A nanobody against a Streptomyces SMI1/KNR4 family protein

The surface that this nanobody covered was a patch of β-strands and neighbouring loops on a Streptomyces SMI1/KNR4 family protein, mixing greasy side chains with charged ones. All structures here were modelled, so every effect on binding is a prediction rather than a measurement.

Target sequence: MTVATPEPAVAVQAVSPAPRIVPALVNGQQVYIPCATWCITDHVAENERHLEDVAHVGPSSDLVVPGGEPGYRLLADARLGADLFAPVLEERAPFVVIDDGSEGFHLTPQQAWQFVERLTAFAEQVRALAASIDA

Starting nanobody: QVQLQESGGGLVQPGGSLRLSCAASGLTFRKPFMSWYRQAPGKERELVATTLSSGSLEQYADSVKGRFTISRDNAKNTVSLQMNSLKPEDTAVYYCNLLINWITSEEEYWGQGTQVTVSS

Structure prediction before any mutation:
Amino acid sequence: MTVATPEPAVAVQAVSPAPRIVPALVNGQQVYIPCATWCITDHVAENERHLEDVAHVGPSSDLVVPGGEPGYRLLADARLGADLFAPVLEERAPFVVIDDGSEGFHLTPQQAWQFVERLTAFAEQVRALAASIDA
Amino acid sequence: QVQLQESGGGLVQPGGSLRLSCAASGLTFRKPFMSWYRQAPGKERELVATTLSSGSLEQYADSVKGRFTISRDNAKNTVSLQMNSLKPEDTAVYYCNLLINWITSEEEYWGQGTQVTVSS
């Protein structure tokens, strides 16, 4: 079993929590790579050209808007992401992705908490609007 | 080119069961809703059940709640409809529907339909 045939990025530190070792294709060659415990990406199907482009993606939480058929439309989703082979170690930290179907916004943990504050405030405003017309 | 292929229709006695299956091909995963619709002769097509590809949302028409179950196999890119306690009024052509329905974009695809007949 070969764990990543191309030389790994500059990170040599053992991952914590312990990663799973999974198959991947990199430029069409099968290798085995460490994968985040929360990652659901099929790295064989991903088949990136370069090891540093391999992306780890977690399960998503969906924000839907009622209306139309089948009754809902997707407004956004949120998921964990990580680029464990990024050349710069700081860029290997996990992030939260907010995706509107056309663009994904990568948030540091601090930015994610700031976004939560804004979402909470927005939800209270929507609640108030709904209450104001619900006579 | 998304293509949908239904299977599993047929003739069944009242109280019986059928399992419909729909395989999608040509799809890149953009988080589609996958749904089953049905159309009886002389009636408008109606939504029967829907699921979001993440599995986070399942909804059913009132007329089938408790009797039908939608399920998804992401590895095979397949959605299924388990139909139990079938009644004559469930007789219809059942259609698989795939809808990519972000507020930023919409794409919709239909299968050819499979006949379900419930009769003594």
């Amino acid at each position: 079993m070969t764990v990543a045939t191309p030389e790994p990025a500059v990170a040599v530190q053992a991952v914590s929590p312990a990663p799973r070792i999974v198959p991947a294709l990199v430029n069409g060659q099968q290798v085995y790579i460490p994968c985040a415990t929360w990652c659901i990406t099929d790295h064989v199907a991903e088949n990136e050209r370069h090891l540093e482009d391999v992306a780890h993606v977690g399960p998503s939480s969906d924000l839907v808007v009622p209306g139309g058929e089948p009754g809902y439309r997707l407004l956004a989703d949120a998921r964990l992401g990580a680029d464990l082979f990024a050349p710069v170690l700081e860029e290997r930290a996990p992030f939260v992705v907010i995706d509107d179907g056309s663009e994904g916004f990568h948030l540091t943990p601090q930015q994610a908490w700031q976004f939560v504050e804004r979402l909470t405030a927005f939800a209270e405003q929507v609640r108030a609007l709904a209450a104001s017309i619900d006579a | 080119q998304v293509q949908l292929q239904e299977s599993g229709g047929g003739l069944v006695q009242p109280g019986g069961s059928l399992r419909l299956s729909c395989a999608a091909s040509g799809l890149t995963f953009r988080k589609p809703f996958m749904s089953w619709y049905r159309q009886a002769p002389g009636k408008e097509r109606e939504l029967v059940a829907t699921t979001l590809s993440s599995g986070s949302l399942e909804q059913y028409a009132d007329s089938v709640k408790g009797r039908f179950t939608i399920s998804r196999d992401n590895a095979k890119n397949t959605v299924s409809l388990q139909m139990n306690s079938l009644k004559p009024e469930d007789t219809a052509v059942y259609y698989c529907n795939l809808l990519i329905n972000w507020i930023t974009s919409e794409e919709e695809y239909w299968g050819q339909g499979t006949q379900v007949t419930v009769s003594s």

Numbering runs sequentially along each chain, without an antibody scheme. At the start, the binder's CDR1 loop reached target Asp62 and Asp77, CDR2 met Asp62, Pro70 and Tyr72, and CDR3 ran alongside Leu74. Each round mutated the best design so far, the incumbent, and was judged against it.

Round 1 introduced p.Leu52Val and p.Ser54Asn in CDR2, and the predicted strength of binding shrank sharply. Binder Leu52 had rested against target Asp62 and Leu74, while binder Ser54 hydrogen-bonded to Asp62. The variant could not be placed reliably. Valine's shorter reach or asparagine's extra bulk may have spoiled the fit.

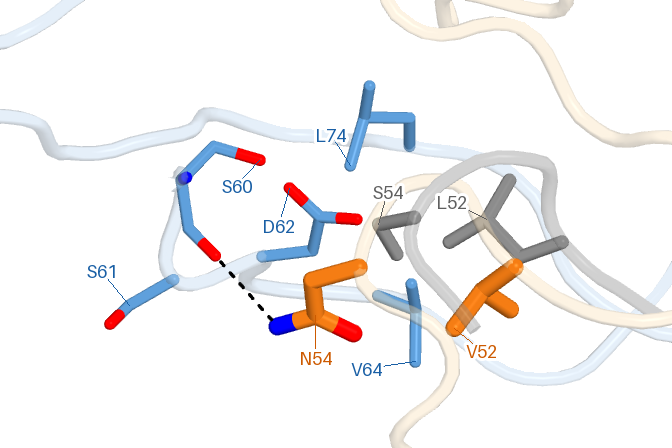
Mutations p.Leu52Val and p.Ser54Asn near target Asp62 and Leu74, with old side chains gray, new ones orange and target residues blue. Only one of the repeated predictions is pictured each time, with dashes for its possible hydrogen bonds; the text counts only contacts that most of the models share.

For round 2, p.Pro32Tyr in CDR1 with p.Leu99Lys in CDR3, the computed call was better. Binder position 32 made no lasting contact either way. Binder Leu99 had leaned on target Pro70, whereas lysine hydrogen-bonded to the backbone of target Glu69, as binder Asn101 now did too. Lysine plausibly suited this acidic loop, although tyrosine may have helped indirectly. Both mutations entered the incumbent.

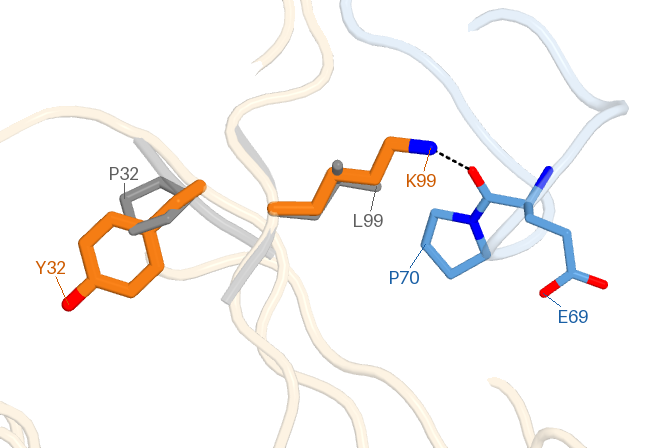
Mutations p.Leu99Lys and p.Pro32Tyr, with target Glu69 and Pro70.

Round 3 paired p.Ser35Asp in CDR1 with p.Glu106Arg in CDR3, which seemed to hurt modelled binding. Binder Glu106 had formed a salt bridge with target Arg73; arginine only grazed target Glu69 and Pro70. Aspartate lost serine's faint touch on Pro70, and binder Phe33 and Leu47 also left that proline. These losses apparently outweighed gains elsewhere, and the pair was dropped.

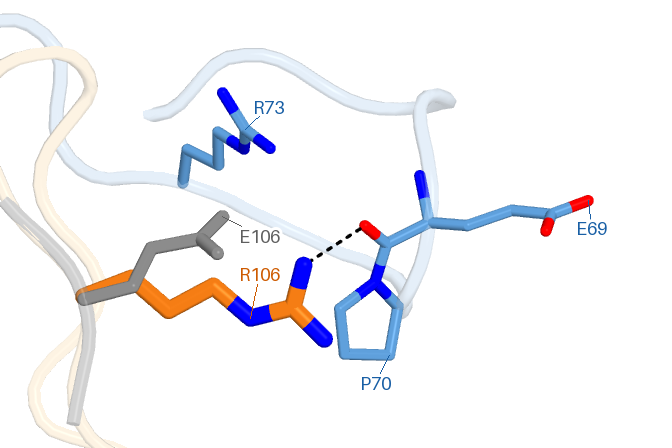
Mutation p.Glu106Arg, with target Glu69, Pro70 and Arg73.

When round 4 made p.Phe33Lys in CDR1 and p.Thr104Asn in CDR3, predicted binding went down steeply. No dependable complex emerged. Binder Phe33 had covered target Pro70, Tyr72 and Leu74, while binder Thr104 was peripheral. Replacing a ring with a charge on that greasy patch was the likelier cause.

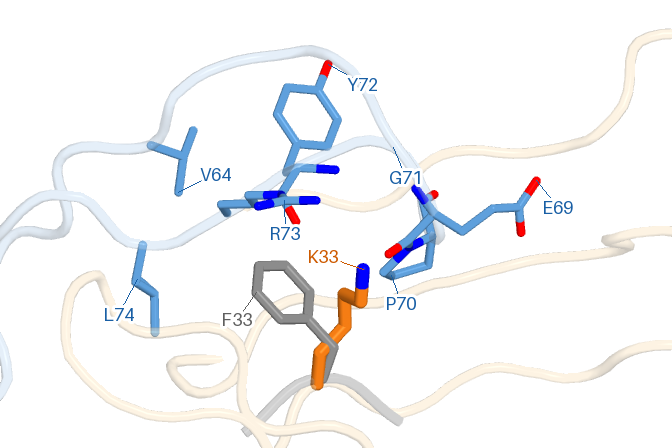
Mutation p.Phe33Lys laid onto the earlier design's pose, with target Pro70, Tyr72 and Leu74.

With p.Asn101Arg and p.Trp102Phe in CDR3, round 5, the binder's predicted hold loosened. Arginine kept asparagine's hydrogen bonds to the backbone of target Glu69, Tyr72 and Leu74, but put positive charge beside target Arg73. Phenylalanine, smaller than tryptophan, no longer reached target Leu75 and Ala76. Either repulsion or reduced coverage could explain the rejection.

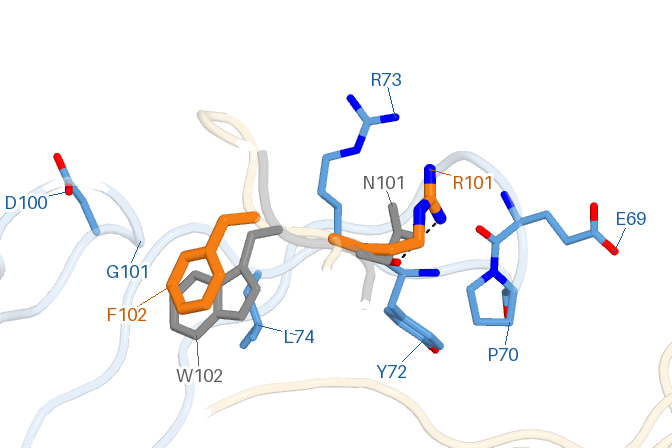
Mutations p.Asn101Arg and p.Trp102Phe, with target Glu69, Arg73, Leu74 and Asp100.

For the round 6 variant, p.Leu57Phe with p.Gln59Asn in CDR2, computed binding strength shrank. Both original side chains had lain against target Tyr72. Phenylalanine still did, but asparagine, one carbon shorter than glutamine, fell out of reach, which may have been the cost.

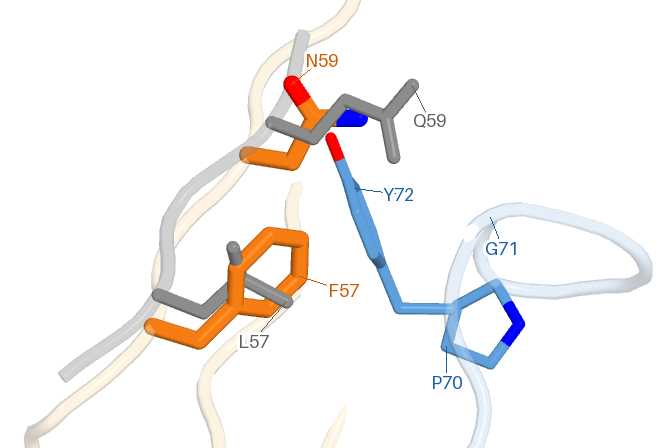
Mutations p.Gln59Asn and p.Leu57Phe, with target Pro70 and Tyr72.

Round 7 brought p.Thr50Glu and p.Ser54Arg to CDR2, and the predicted verdict was far worse. Binder Thr50 had touched target Pro70, and binder Ser54 had bonded to target Asp62. Arginine can pair with aspartate, yet no convincing arrangement was found. Long, charged side chains perhaps did not fit where small ones had sat.

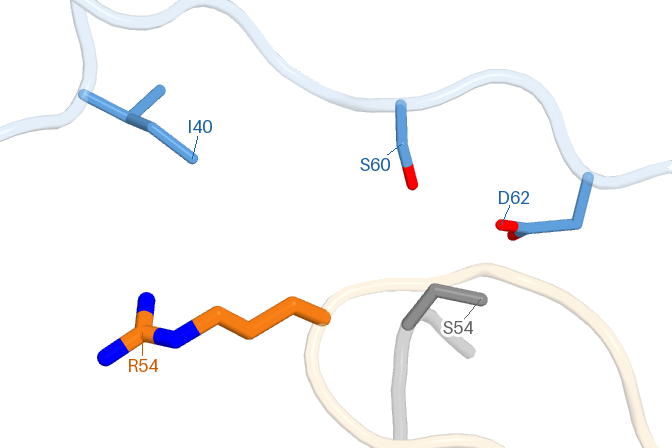
Mutation p.Ser54Arg, with target Ile40, Ser60 and Asp62.

Round 8, p.Thr50Trp in CDR2 with p.Asn101Phe in CDR3, appeared to hurt predicted binding badly. The variant's position on the target was uncertain. Tryptophan may have crowded target Pro70, and phenylalanine's ring could not replace the binder asparagine's side-chain hydrogen bonds to the target backbone.

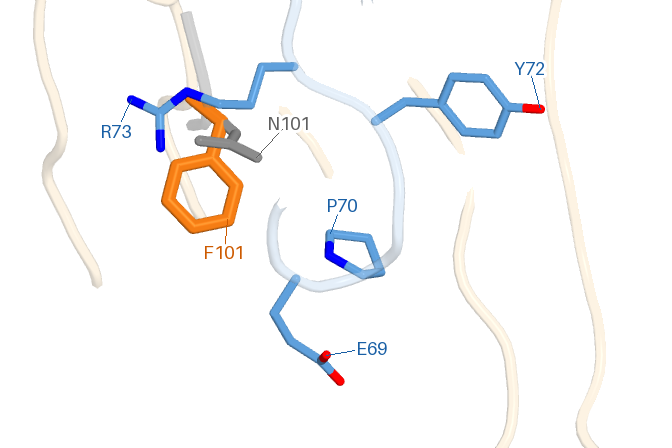
Mutation p.Asn101Phe, with target Glu69, Pro70, Tyr72 and Arg73.

Making p.Phe29Ala and p.Lys31Ser in CDR1, in round 9, sent computed binding up. Binder position 29 had no stable contact before or after. Binder Lys31 had formed salt bridges with target Asp62 and Asp77; serine hydrogen-bonded to both instead, and binder Arg30 settled against target Val57 and Arg79. Smaller side chains may have let the loop sit closer. Both were carried forward.

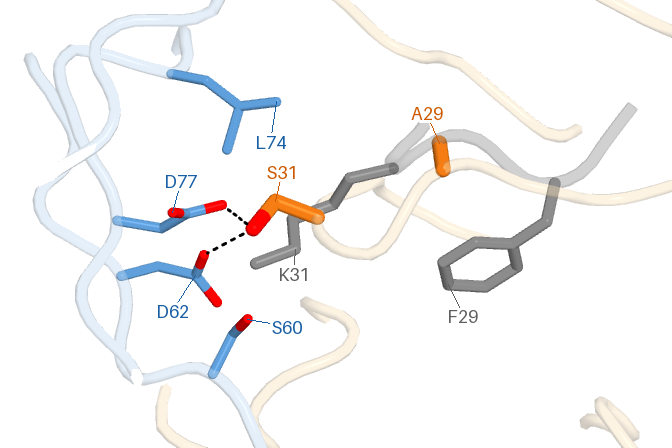
Mutations p.Lys31Ser and p.Phe29Ala, with target Ser60, Asp62, Leu74 and Asp77.

With round 10's p.Arg30Trp in CDR1 and p.Leu57Glu in CDR2, the modelled grip slackened. Tryptophan kept the contacts with target Val57 and Arg79 and removed a like-charge pairing. Glutamate, however, left target Tyr72 for Val64, and binder Glu106 lost its salt bridge. Giving up the greasy contact with Tyr72 may have mattered.

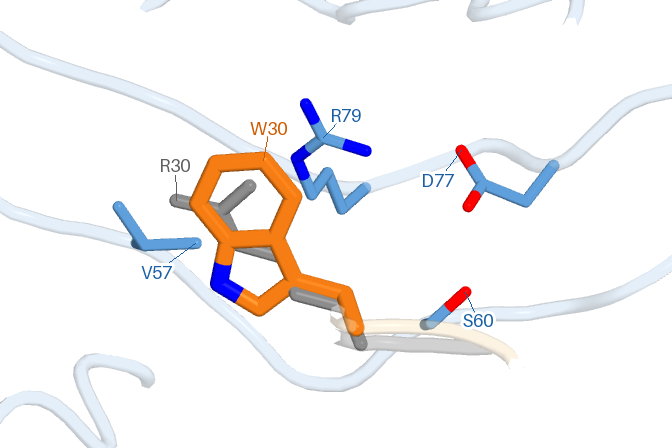
Mutation p.Arg30Trp, with target Val57 and Arg79.

For p.Leu52Thr in CDR2 and p.Trp102Asp in CDR3, round 11, predicted binding strength fell drastically. No trustworthy placement remained. Binder Leu52 had adjoined target Asp62, and binder Trp102 had spanned target Leu74 through Asp77, plus Asp100 and Gly101. Aspartate would remove that broad cover and put negative charge among the target's acids, though threonine may have shared the blame.

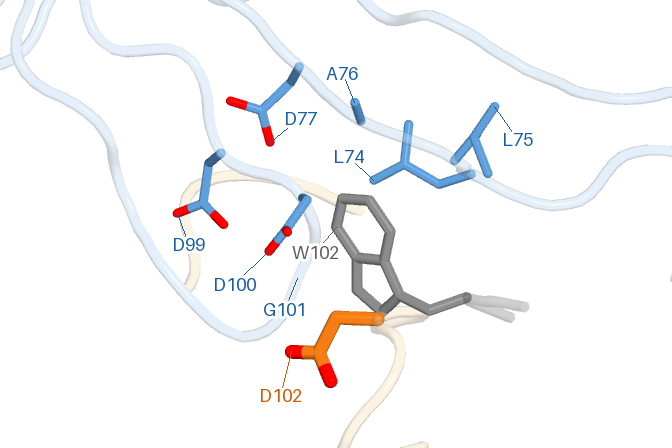
Mutation p.Trp102Asp, with target Leu74, Ala76, Asp77 and Asp100.

Round 12 combined p.Arg30Lys in CDR1 with p.Leu57Phe in CDR2, and the computed call was worse. Lysine kept target Val57 but lost Arg79, while phenylalanine stayed on target Tyr72. Binder Asn101 and Glu106 both lost contact with target Arg73. Arginine's flat tip may have fitted against target Arg79 despite their shared charge, but phenylalanine also remained suspect.

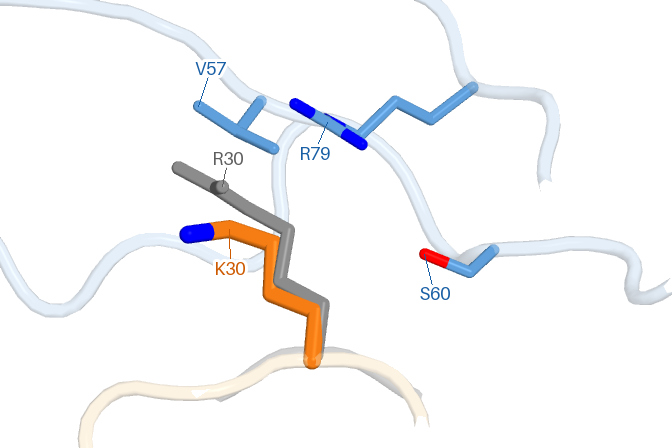
Mutation p.Arg30Lys, with target Val57, Ser60 and Arg79.

Round 13, p.Ile103Met with p.Glu108Asp in CDR3, seemed to help predicted binding. Like isoleucine, methionine lay against target Arg73 and Leu75 and paired its backbone with Leu74; binder position 108 stayed clear of the target. Binder Lys99 traded its hydrogen bond for contact with target Pro70, and binder Glu106 lost its salt bridge. The contacts did not explain the gain, though flexible methionine may have fitted more comfortably. The pair joined the incumbent.

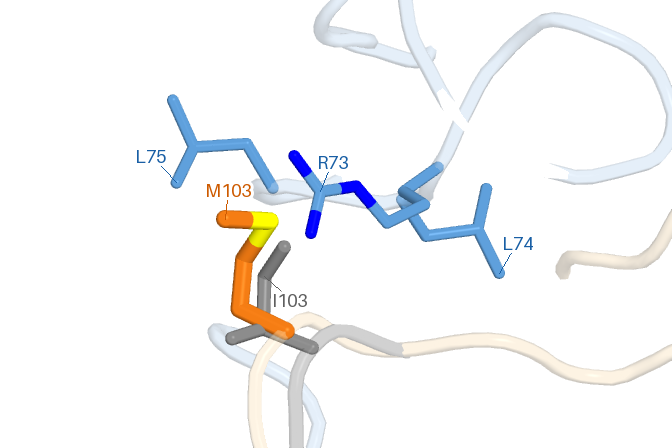
Mutation p.Ile103Met, with target Arg73, Leu74 and Leu75.

When round 14 made p.Lys99His and p.Ile100Arg in CDR3, expected binding went down. Binder Lys99 had stretched along target Glu69 and Pro70, which the shorter histidine merely brushed, a plausible cost. Arginine lost isoleucine's slight contact with target Leu74. Binder Arg30 left target Val57 and Arg79 for a salt bridge with target Asp99.

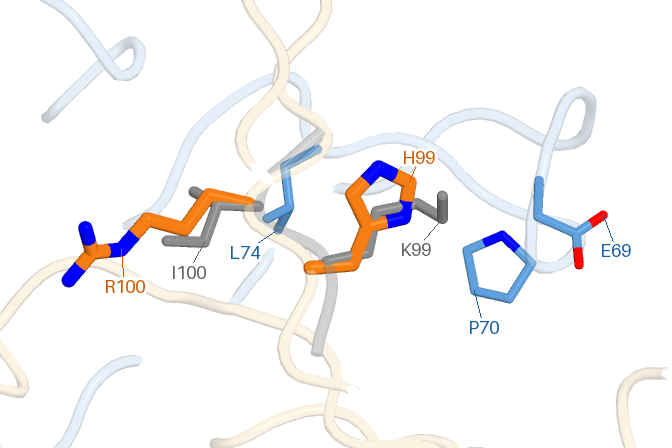
Mutations p.Lys99His and p.Ile100Arg, with target Glu69, Pro70 and Leu74.

With p.Leu57Tyr in CDR2 and p.Asn101Gln in CDR3, round 15, the predicted hold loosened greatly. Tyrosine still met target Tyr72, and glutamine preserved asparagine's hydrogen bonds. Binder Trp102 lost target Asp77, while binder Tyr37 gained a bond to target Glu69. These modest shifts did not account for so large a drop.

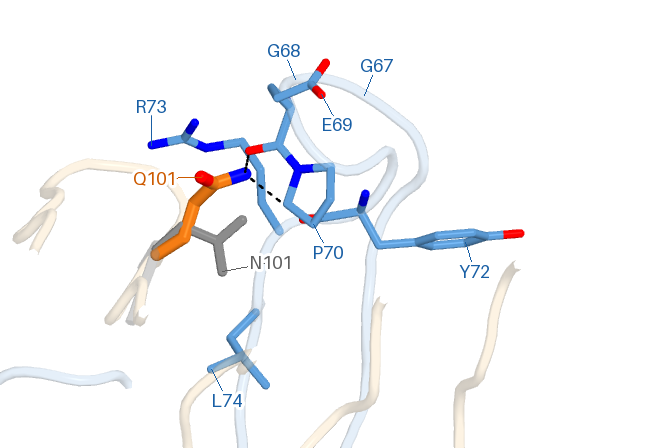
Mutation p.Asn101Gln, with target Glu69, Tyr72, Arg73 and Leu74.

For round 16's p.Ile100Arg and p.Met103Arg in CDR3, modelled binding strength shrank. Binder position 100 still only skimmed target Leu74. At binder position 103, arginine gave up methionine's close fit with target Arg73 and Leu75 and the backbone bond to Leu74. A positive charge beside Arg73 probably disfavored that pairing.

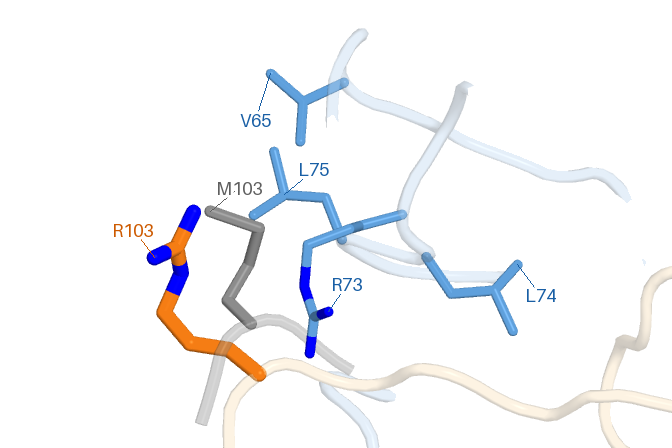
Mutation p.Met103Arg, with target Arg73, Leu74 and Leu75.

The best design was therefore that of round 13, carrying p.Phe29Ala, p.Lys31Ser, p.Pro32Tyr, p.Leu99Lys, p.Ile103Met and p.Glu108Asp. It was predicted to bind far better than the start, with moderate confidence in its interface.

Final nanobody: QVQLQESGGGLVQPGGSLRLSCAASGLTARSYFMSWYRQAPGKERELVATTLSSGSLEQYADSVKGRFTISRDNAKNTVSLQMNSLKPEDTAVYYCNLKINWMTSEEDYWGQGTQVTVSS

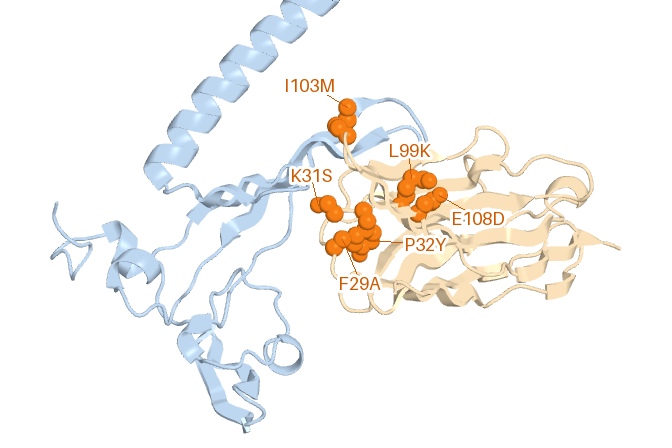
The whole final complex, with the target pale blue, the binder pale orange and side chains that differ from the start as orange spheres.

Because mutations came in pairs, single-position preferences remained inferences. The predictions favored a CDR3 bonded to the backbone of target Leu74, with compact, polar binder Asn101, broad, aromatic Trp102 and flexible, nonpolar Met103. Around target Glu69, Pro70 and Tyr72, they favored the binder's aromatic Phe33, small Thr50, aliphatic Leu57 and long Gln59 and Lys99. Near target Asp62 and Asp77, they favored small hydroxyls at binder positions 31 and 54, alongside Leu52, with binder Arg30 lying against target Val57 and Arg79. They disfavored designs that put positive charge near target Arg73, replaced binder Phe33 or Trp102 with a charged residue, shortened Leu52, or enlarged binder positions 50, 54, 57 or 101.